Designing a nanobody against Glutaredoxin-1

A tyrosine stands out in this binding site on Glutaredoxin-1: it sits in a loop, while the rest of the site lies on helices.

Target sequence: MSKAFVDGLLQSHKVVVFSKSYCPYCHKARSALDSVNVKPDALQWIEIDDRKDCDEIQNYLGSLTGARSVPRVFINGKFFGGGDDTAAAAKNGKLAKLLQEAGAI

Starting nanobody: EVQLVESGGGVVQPGGSLRLSCAASGSIFKILWAYWYRQAAGIERELIATIDSDGRTKYVDSVKGRFTISRDNSENTMYLQMNSLRAEDTGLYYCAALAITEDGLDVYWGQGTLVTVSS

Predicted starting complex, target first:
């Protein structure tokens, strides 16, 4: 169930972020994505901290990305990085370029 | 250089109160979020309270009604008022901030202040 949920989001959205609502690095990633004006309909932002399957989702994200930590940012269904990676890419222009190529901006 | 320095920790009896402060120094344009964490011995650091730039707060259940996070943007200082303290509140208390500085957007951490609740 958690695998199918994650996989479905990755297949159907240009940018998917798995987040916890209190996480400072998730807030950092969101600020970075906002700074490059990601289209609202291209971004799926999933808060997992109140879900019954939160731990199961984190385990699956760990198998996909090498870490259970949030945020986990995916672009075109491929793992892109965490909060620091996203902020660095926003600063150096790589994030905007990648999102434009994906049609998300 | 941006630094967060916590103060106000100490030894207190159960039922007592403490007020923690977290002073942010350096070239800070804006603090977007402030956080308080605690870490008991042998346990991973846990978030306990957050406050955003609009003053909206959130708390974990174990501290709701007893702890209050606040901020003073004119002094770049965050506070944690801790009331009705319990032995399980013992630990090292850290502040953190997501801030815009001359170096860009980043998360900054303090070094922690120790709170001991014991009779």
């Amino acid at each position: 169930m958690s695998k199918a949920f994650v996989d479905g989001l990755l297949q159907s959205h240009k940018v998917v972020v798995f987040s916890k609502s209190y996480c400072p690095y998730c807030h950092k990633a969101r600020s970075a994505l906002d700074s490059v004006n990601v289209k609202p309909d291209a971004l799926q932002w999933i808060e997992i901290d109140d879900r019954k399957d939160c731990d199961e989702i984190q385990n699956y994200l760990g198998s996909l990305t090498g870490a259970r930590s949030v945020p986990r940012v995916f672009i075109n269904g491929k793992f892109f990085g965490g909060g620091d990676d996203t902020a660095a890419a926003a600063k150096n222009g790589k994030l905007a370029k990648l999102l434009q190529e994906a049609g998300a901006i | 250089e941006v630094q967060l320095v916590e103060s106000g920790g100490g030894v207190v009896q159960p039922g007592g109160s403490l007020r923690l402060s977290c002073a942010a120094s350096g070239s800070i344009f804006k603090i977007l979020w402030a956080y308080w964490y605690r870490q008991a011995a042998g346990i991973e650091r846990e978030l306990i309270a957050t406050i955003d730039s609009d003053g909206r707060t959130k708390y974990v259940d174990s501290v709701k009604g007893r702890f209050t996070i606040s901020r003073d943007n004119s002094e770049n200082t965050m506070y944690l008022q801790m009331n009705s303290l319990r032995a399980e509140d013992t630990g090292l208390y850290y502040c953190a901030a997501l801030a815009i500085t001359e170096d860009g957007l980043d998360v900054y951490w303090g070094q922690g202040t120790l709170v001991t609740v014991s009779s």

Residues are numbered sequentially along each chain, not by an antibody scheme, and belong to the binder unless marked as the target's. All structures and outcomes here are computed predictions, untested by experiment.

At the start, that tyrosine, the target's Tyr22, lies against framework Leu47 and CDR2 residues Thr50 and Lys58. CDR1 meets the target's Pro24 and His27, CDR3 covers the target's Pro24, Tyr25, His27 and Lys28, and framework Trp109 hydrogen-bonds to the target's Tyr25. Each candidate is made from, and compared with, the best design so far, called the reference.

Problem 1. Assume glycine is introduced in place of Asp54. Is binding predicted to drop? Solution. No, it is predicted to stay level, and the reference stands. This CDR2 position makes no lasting target contact with either residue, which probably explains why the carboxylate is dispensable.

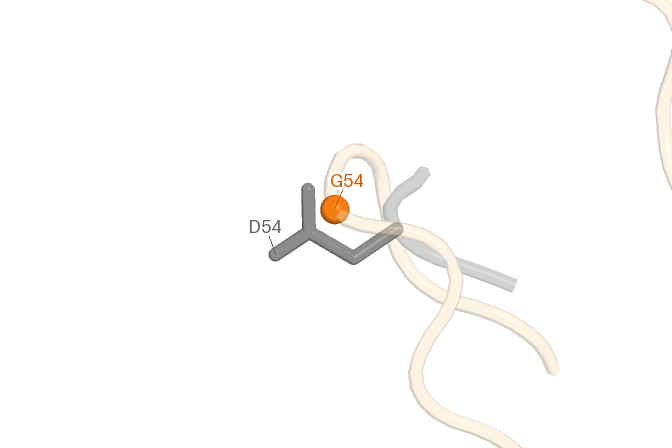
Glycine (orange) in place of Asp54 (gray), with no target residue (blue in these close-ups) near enough to draw. These views use one predicted model apiece and draw its polar contacts as dashes; a bond that most other predictions lack is treated as absent in the text.

Problem 2. Does threonine in place of Asp103 leave predicted affinity intact? Solution. Yes, it is essentially intact, and the change is not kept. Both residues only graze the target's Lys91 from CDR3, so the aspartate's charge seems to contribute little here.

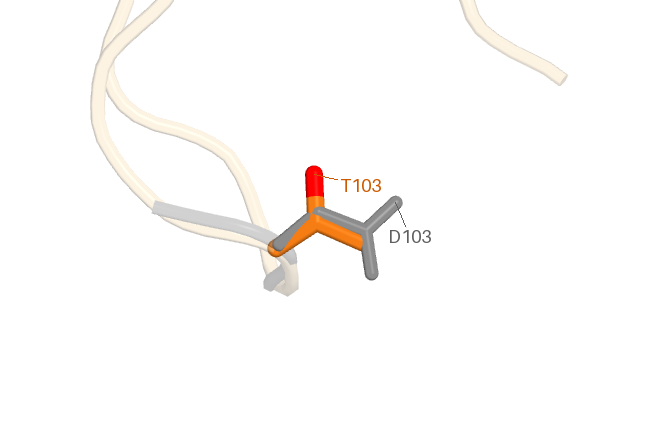
Threonine in place of Asp103, with no target residue close enough to show.

Problem 3. Would a candidate with glutamate in place of Lys58 improve on the reference? Solution. Yes, it is a predicted improvement and becomes the reference. Like lysine, glutamate rests against the target's Tyr22, but it adds a hydrogen bond. A carboxylate is a good partner for a tyrosine hydroxyl, so that bond may help, as may removing lysine's positive charge.

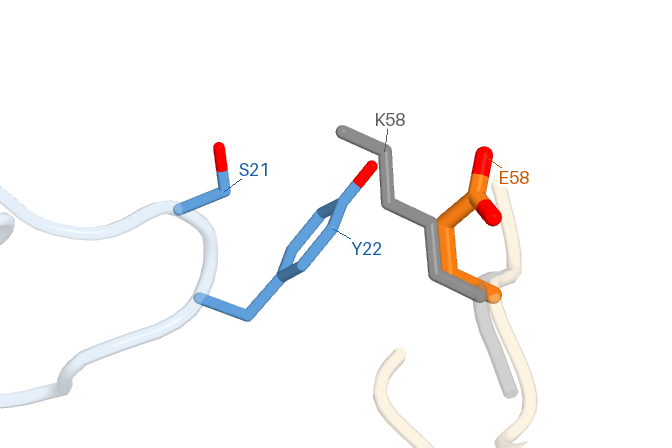
Glutamate in place of Lys58, beside the target's Ser21 and Tyr22.

Problem 4. What is the expected outcome of serine in place of Arg56 and isoleucine in place of Val107? Solution. Probably unchanged binding, so neither is kept. Position 56 in CDR2 has no stable target contact either way. In CDR3, isoleucine keeps valine's contacts with the target's Pro24 and Tyr25 and also reaches its Lys28. However, Thr50 leaves the target's Tyr22 and Trp109 loses its hydrogen bond, so gains and losses may cancel.

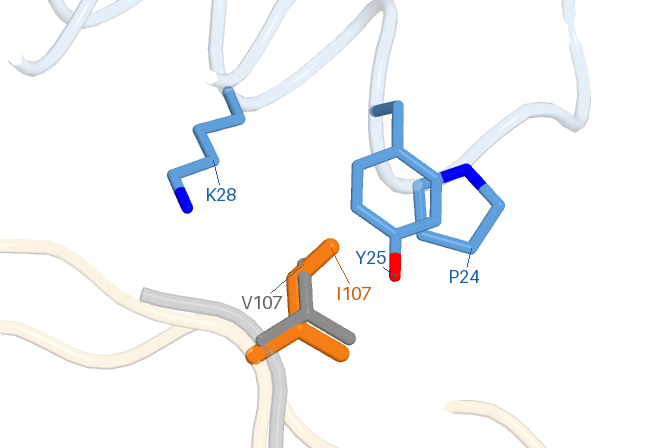
Isoleucine in place of Val107, with the target's Pro24, Tyr25 and Lys28.

Problem 5. Is isoleucine in place of Leu98 neutral for binding? Solution. No, it is predicted to be highly detrimental, and leucine stays. Leu98 in CDR3 nestles against the target's His27 and Lys28, whereas the candidate cannot be placed on the target with confidence. Isoleucine is equally large and similarly hydrophobic but branches nearer the backbone, which suggests that shape matters here.

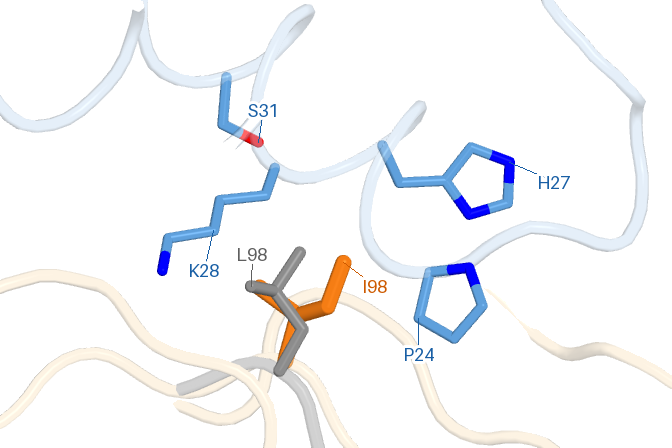
Isoleucine in place of Leu98, with the target's Pro24, His27, Lys28 and Ser31.

Problem 6. Assume methionine is introduced in place of Trp33, glutamine in place of Leu98 and leucine in place of Val107. Is binding predicted to drop? Solution. Yes, it is predicted to drop sharply, and the reference holds. In the reference, Trp33 in CDR1 touches the target's Tyr22 and His27, while Leu98 and Val107 cover the adjoining helix. The candidate has no reliable binding arrangement. Losing a broad ring or making position 98 polar could be costly, but no single change can be blamed.

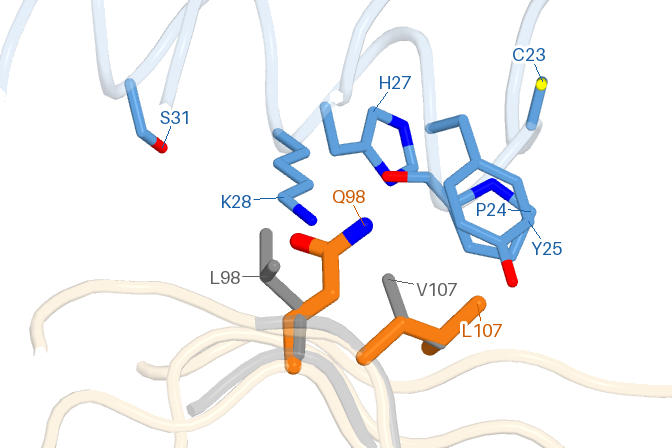
Glutamine in place of Leu98 and leucine in place of Val107, laid onto the reference pose near the target's Pro24, Tyr25, His27 and Lys28.

Problem 7. Does valine in place of Glu102 leave affinity intact? Solution. Yes, predicted affinity is about the same, and glutamate stays. Neither residue engages the target steadily, which may be why this CDR3 position accepts both a charged and a hydrophobic side chain.

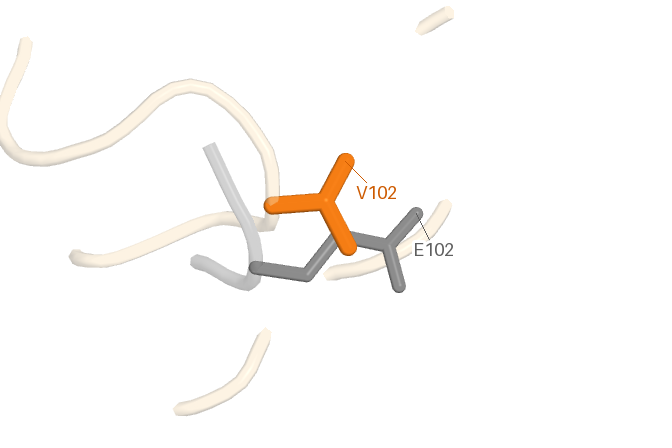
Valine in place of Glu102, with no target residue within drawing range.

Problem 8. Would methionine in place of Ala34 and glutamate in place of Asp103 improve the binder? Solution. No, the pair is a predicted setback and is dropped. In the current reference, Asp103 makes a backbone hydrogen bond with the target's Lys91, which the glutamate only brushes. Position 34 in CDR1 has no lasting target contact either way, though bulky methionine could disturb the nanobody's own packing. This candidate cannot separate the two effects.

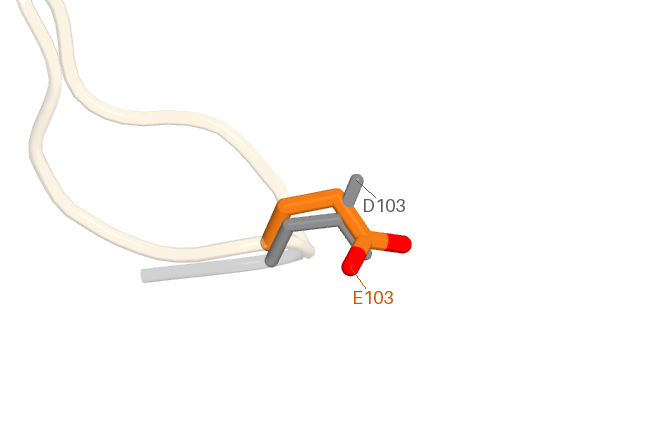
Glutamate in place of Asp103, with no target residue near enough to appear.

Problem 9. What is the expected outcome of serine in place of Asp106? Solution. Probably diminished binding, so aspartate stays. Asp106 in CDR3 forms a salt bridge with the target's Lys28, despite lying near the like charge of the target's Asp84. Serine scarcely reaches that lysine, although Leu105 gains a backbone hydrogen bond to it. The salt bridge appears to be worth more than the new bond and any relief from repulsion.

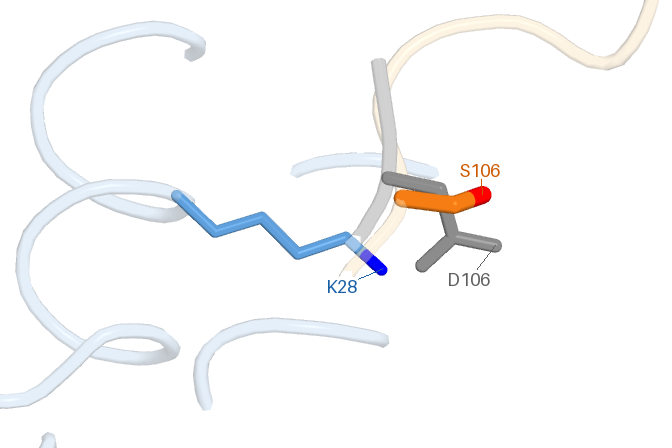
Serine in place of Asp106, beside the target's Lys28.

Problem 10. Is aspartate in place of Trp33, together with tryptophan in place of Tyr35, neutral for binding? Solution. No, the pair is predicted to be detrimental and is set aside. Both original CDR1 rings lie against the target's His27. Tyr35 also hydrogen-bonds to it and touches the target's Pro24. The candidate's placement is uncertain, so its contacts cannot be read. Losing one ring, or enlarging the other and removing its hydroxyl, may spoil the fit around the histidine.

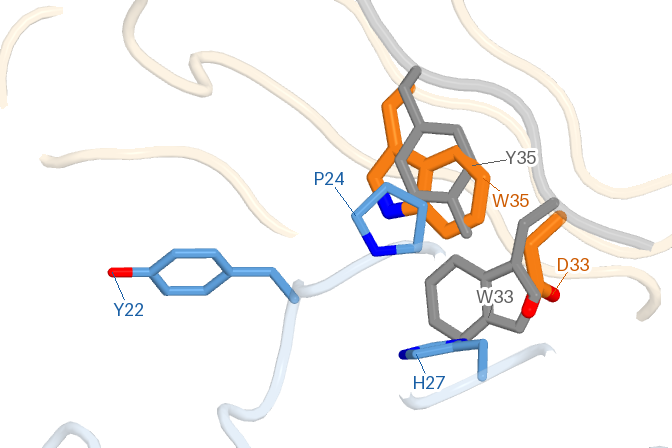
Aspartate in place of Trp33 and tryptophan in place of Tyr35, with the target's Tyr22, Pro24 and His27.

Problem 11. Assume serine is introduced in place of Thr101, glutamate in place of Asp103 and isoleucine in place of Val107. Is binding predicted to drop? Solution. No, it is predicted to rise, and all three CDR3 changes enter the reference. Position 101 still has no steady target contact, and Glu103 keeps the backbone hydrogen bond with the target's Lys91. Ile107 adds contact with the target's Lys28 and Leu105 with the target's Ala32, while Thr50 and Trp109 lose their contacts as in candidate 4. The glutamate and isoleucine each appear in earlier candidates that bring no gain, so only the combination can be credited.

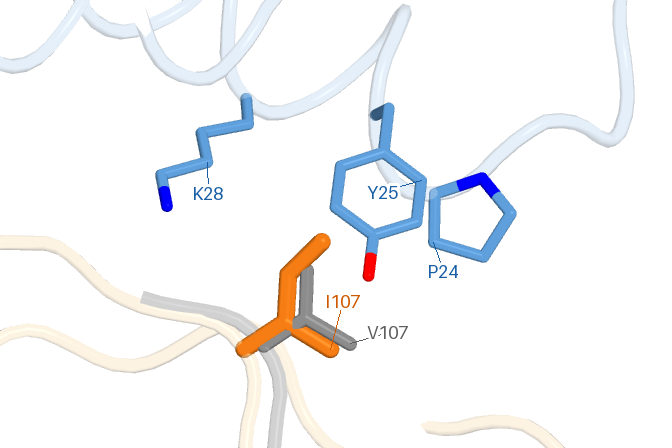
Isoleucine in place of Val107, near the target's Pro24, Tyr25 and Lys28.

Problem 12. Do serine in place of Asp52, tyrosine in place of Glu58 and glycine in place of Asp106 leave affinity intact? Solution. Yes, computed affinity holds about level, and the reference is unchanged. Position 52 in CDR2 has no firm target contact before or after. Tyr58 lies against the target's Tyr22 without glutamate's hydrogen bond, Gly106 gives up the salt bridge, and Leu105 leaves the target's Ala32. These losses do not explain a level result, so something may be compensating.

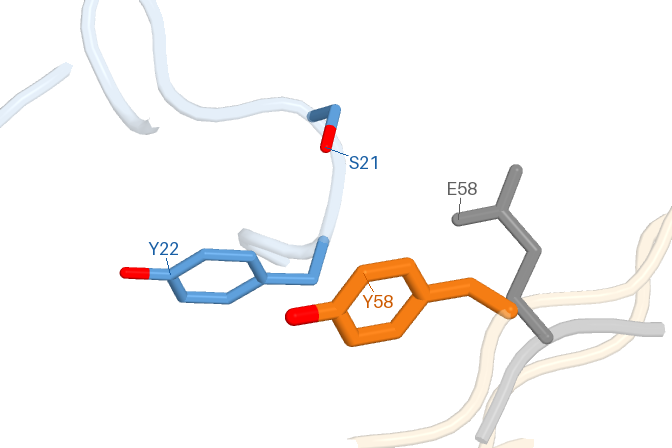
Tyrosine in place of Glu58, with the target's Ser21 and Tyr22.

Problem 13. Would tyrosine in place of Glu58, on its own, improve on the reference? Solution. Yes, it is a predicted improvement and is carried forward. The hydrogen bond to the target's Tyr22 goes but the packing remains, and an aromatic ring plausibly offers that tyrosine a better surface than glutamate or lysine does. In candidate 12, this gain may mask the cost of losing Asp106.

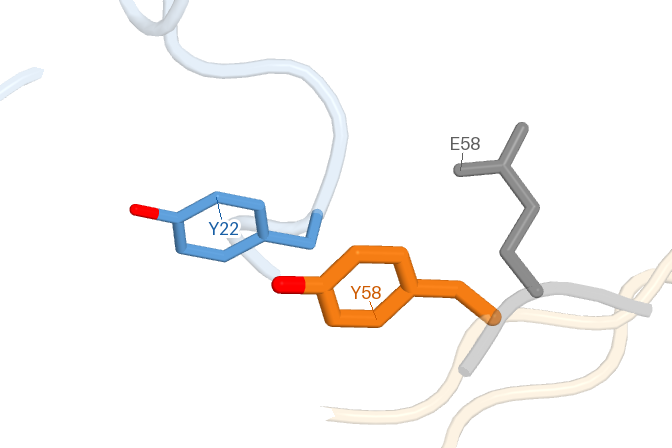
Tyrosine in place of Glu58, beside the target's Tyr22.

Problem 14. What is the expected outcome of leucine in place of Ile107? Solution. Probably weaker binding, so the change is dropped. Leucine still meets the target's Pro24 and Tyr25 but loses isoleucine's contact with the target's Lys28. Branching next to the backbone, as in isoleucine and valine, seems to suit this spot.

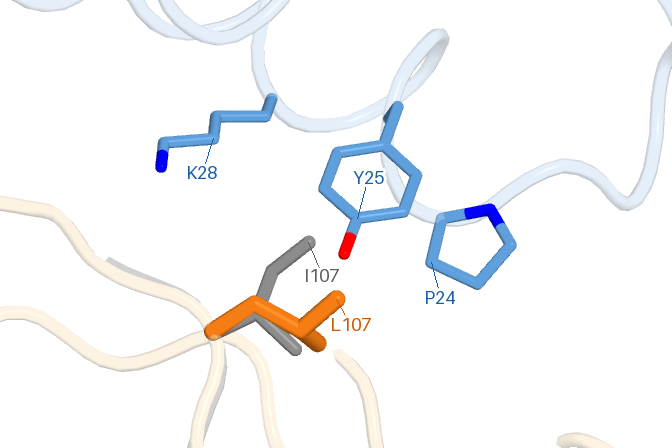
Leucine in place of Ile107, with the target's Pro24, Tyr25 and Lys28.

Problem 15. Are valine in place of Tyr35, tyrosine in place of Leu98 and glutamate in place of Ile107 jointly neutral? Solution. No, they are predicted to be severely detrimental, and none is kept. The original residues cover the target's Pro24, Tyr25, His27 and Lys28, and no dependable complex emerges without them. A lost hydrogen bond at 35, crowding at 98 and a charge amid the packing at 107 are all possible causes.

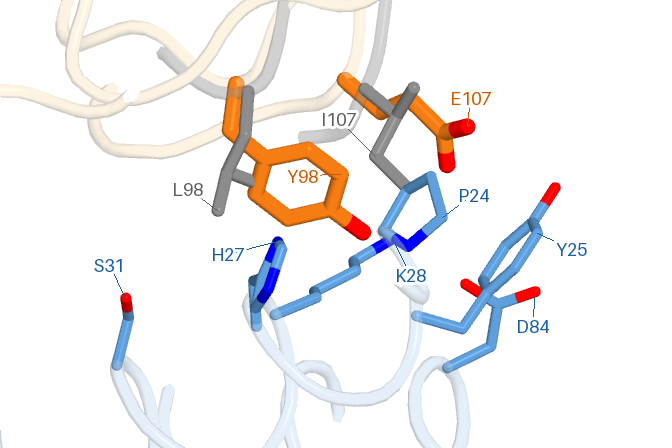
Tyrosine in place of Leu98 and glutamate in place of Ile107, laid onto the reference pose near the target's Pro24, Tyr25, His27, Lys28 and Asp84.

Problem 16. Assume isoleucine is introduced in place of Leu105 and valine in place of Ile107. Is binding predicted to drop? Solution. No, it is predicted to rise, and this candidate becomes the reference. In CDR3, Leu105 touches the target's Lys28, Ser31 and Ala32, while Ile105 touches only the serine. Val107 keeps all of isoleucine's target partners, and Trp109 regains its hydrogen bond to the target's Tyr25. The smaller valine may leave room for that bond, though neither change is tested alone.

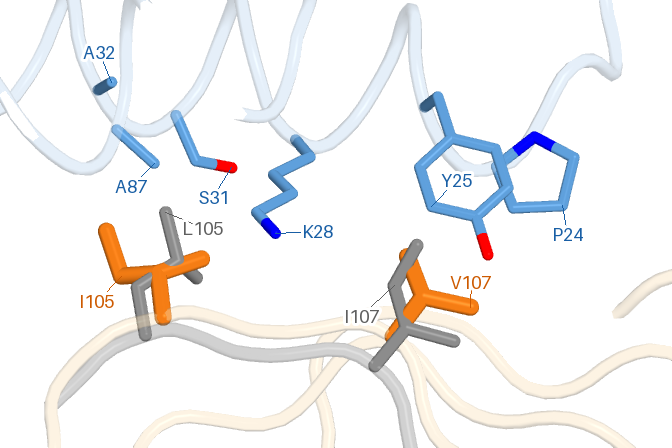
Isoleucine in place of Leu105 and valine in place of Ile107, with the target's Pro24, Tyr25, Lys28, Ser31 and Ala32.

Candidate 16 is the best design overall and is predicted to bind far better than the start. It differs from the start by Tyr58, Ser101, Glu103 and Ile105. In its confidently modelled interface, Glu103 makes both a backbone hydrogen bond and a salt bridge with the target's Lys91.

Final sequence: EVQLVESGGGVVQPGGSLRLSCAASGSIFKILWAYWYRQAAGIERELIATIDSDGRTYYVDSVKGRFTISRDNSENTMYLQMNSLRAEDTGLYYCAALAISEEGIDVYWGQGTLVTVSS

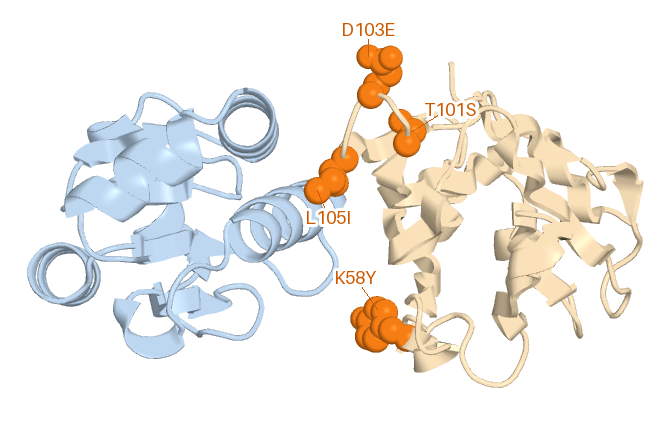
The final complex, with the target pale blue, the binder pale orange and side chains that differ from the start as orange spheres.

The predictions favor a binder that surrounds the target's Tyr22 and fits closely along the neighboring helix. At that tyrosine, they prefer Tyr58 to glutamate and glutamate to lysine, with Leu47 and Thr50 alongside. Around the target's Pro24 and His27, they favor keeping aromatic Trp33 and Tyr35, and specifically leucine at 98. Position 107 suits a hydrophobic residue branched next to the backbone, with valine doing best when paired with Ile105, and Trp109 bonding to the target's Tyr25. Acidic residues meet the target's lysines, with clearer support for Asp106 than for Glu103.

The predictions argue against isoleucine at 98, leucine at 107, serine at 106 and replacing several of the central packing residues at once. The changes tried at 54 and 102, which lack steady target contacts, make little predicted difference.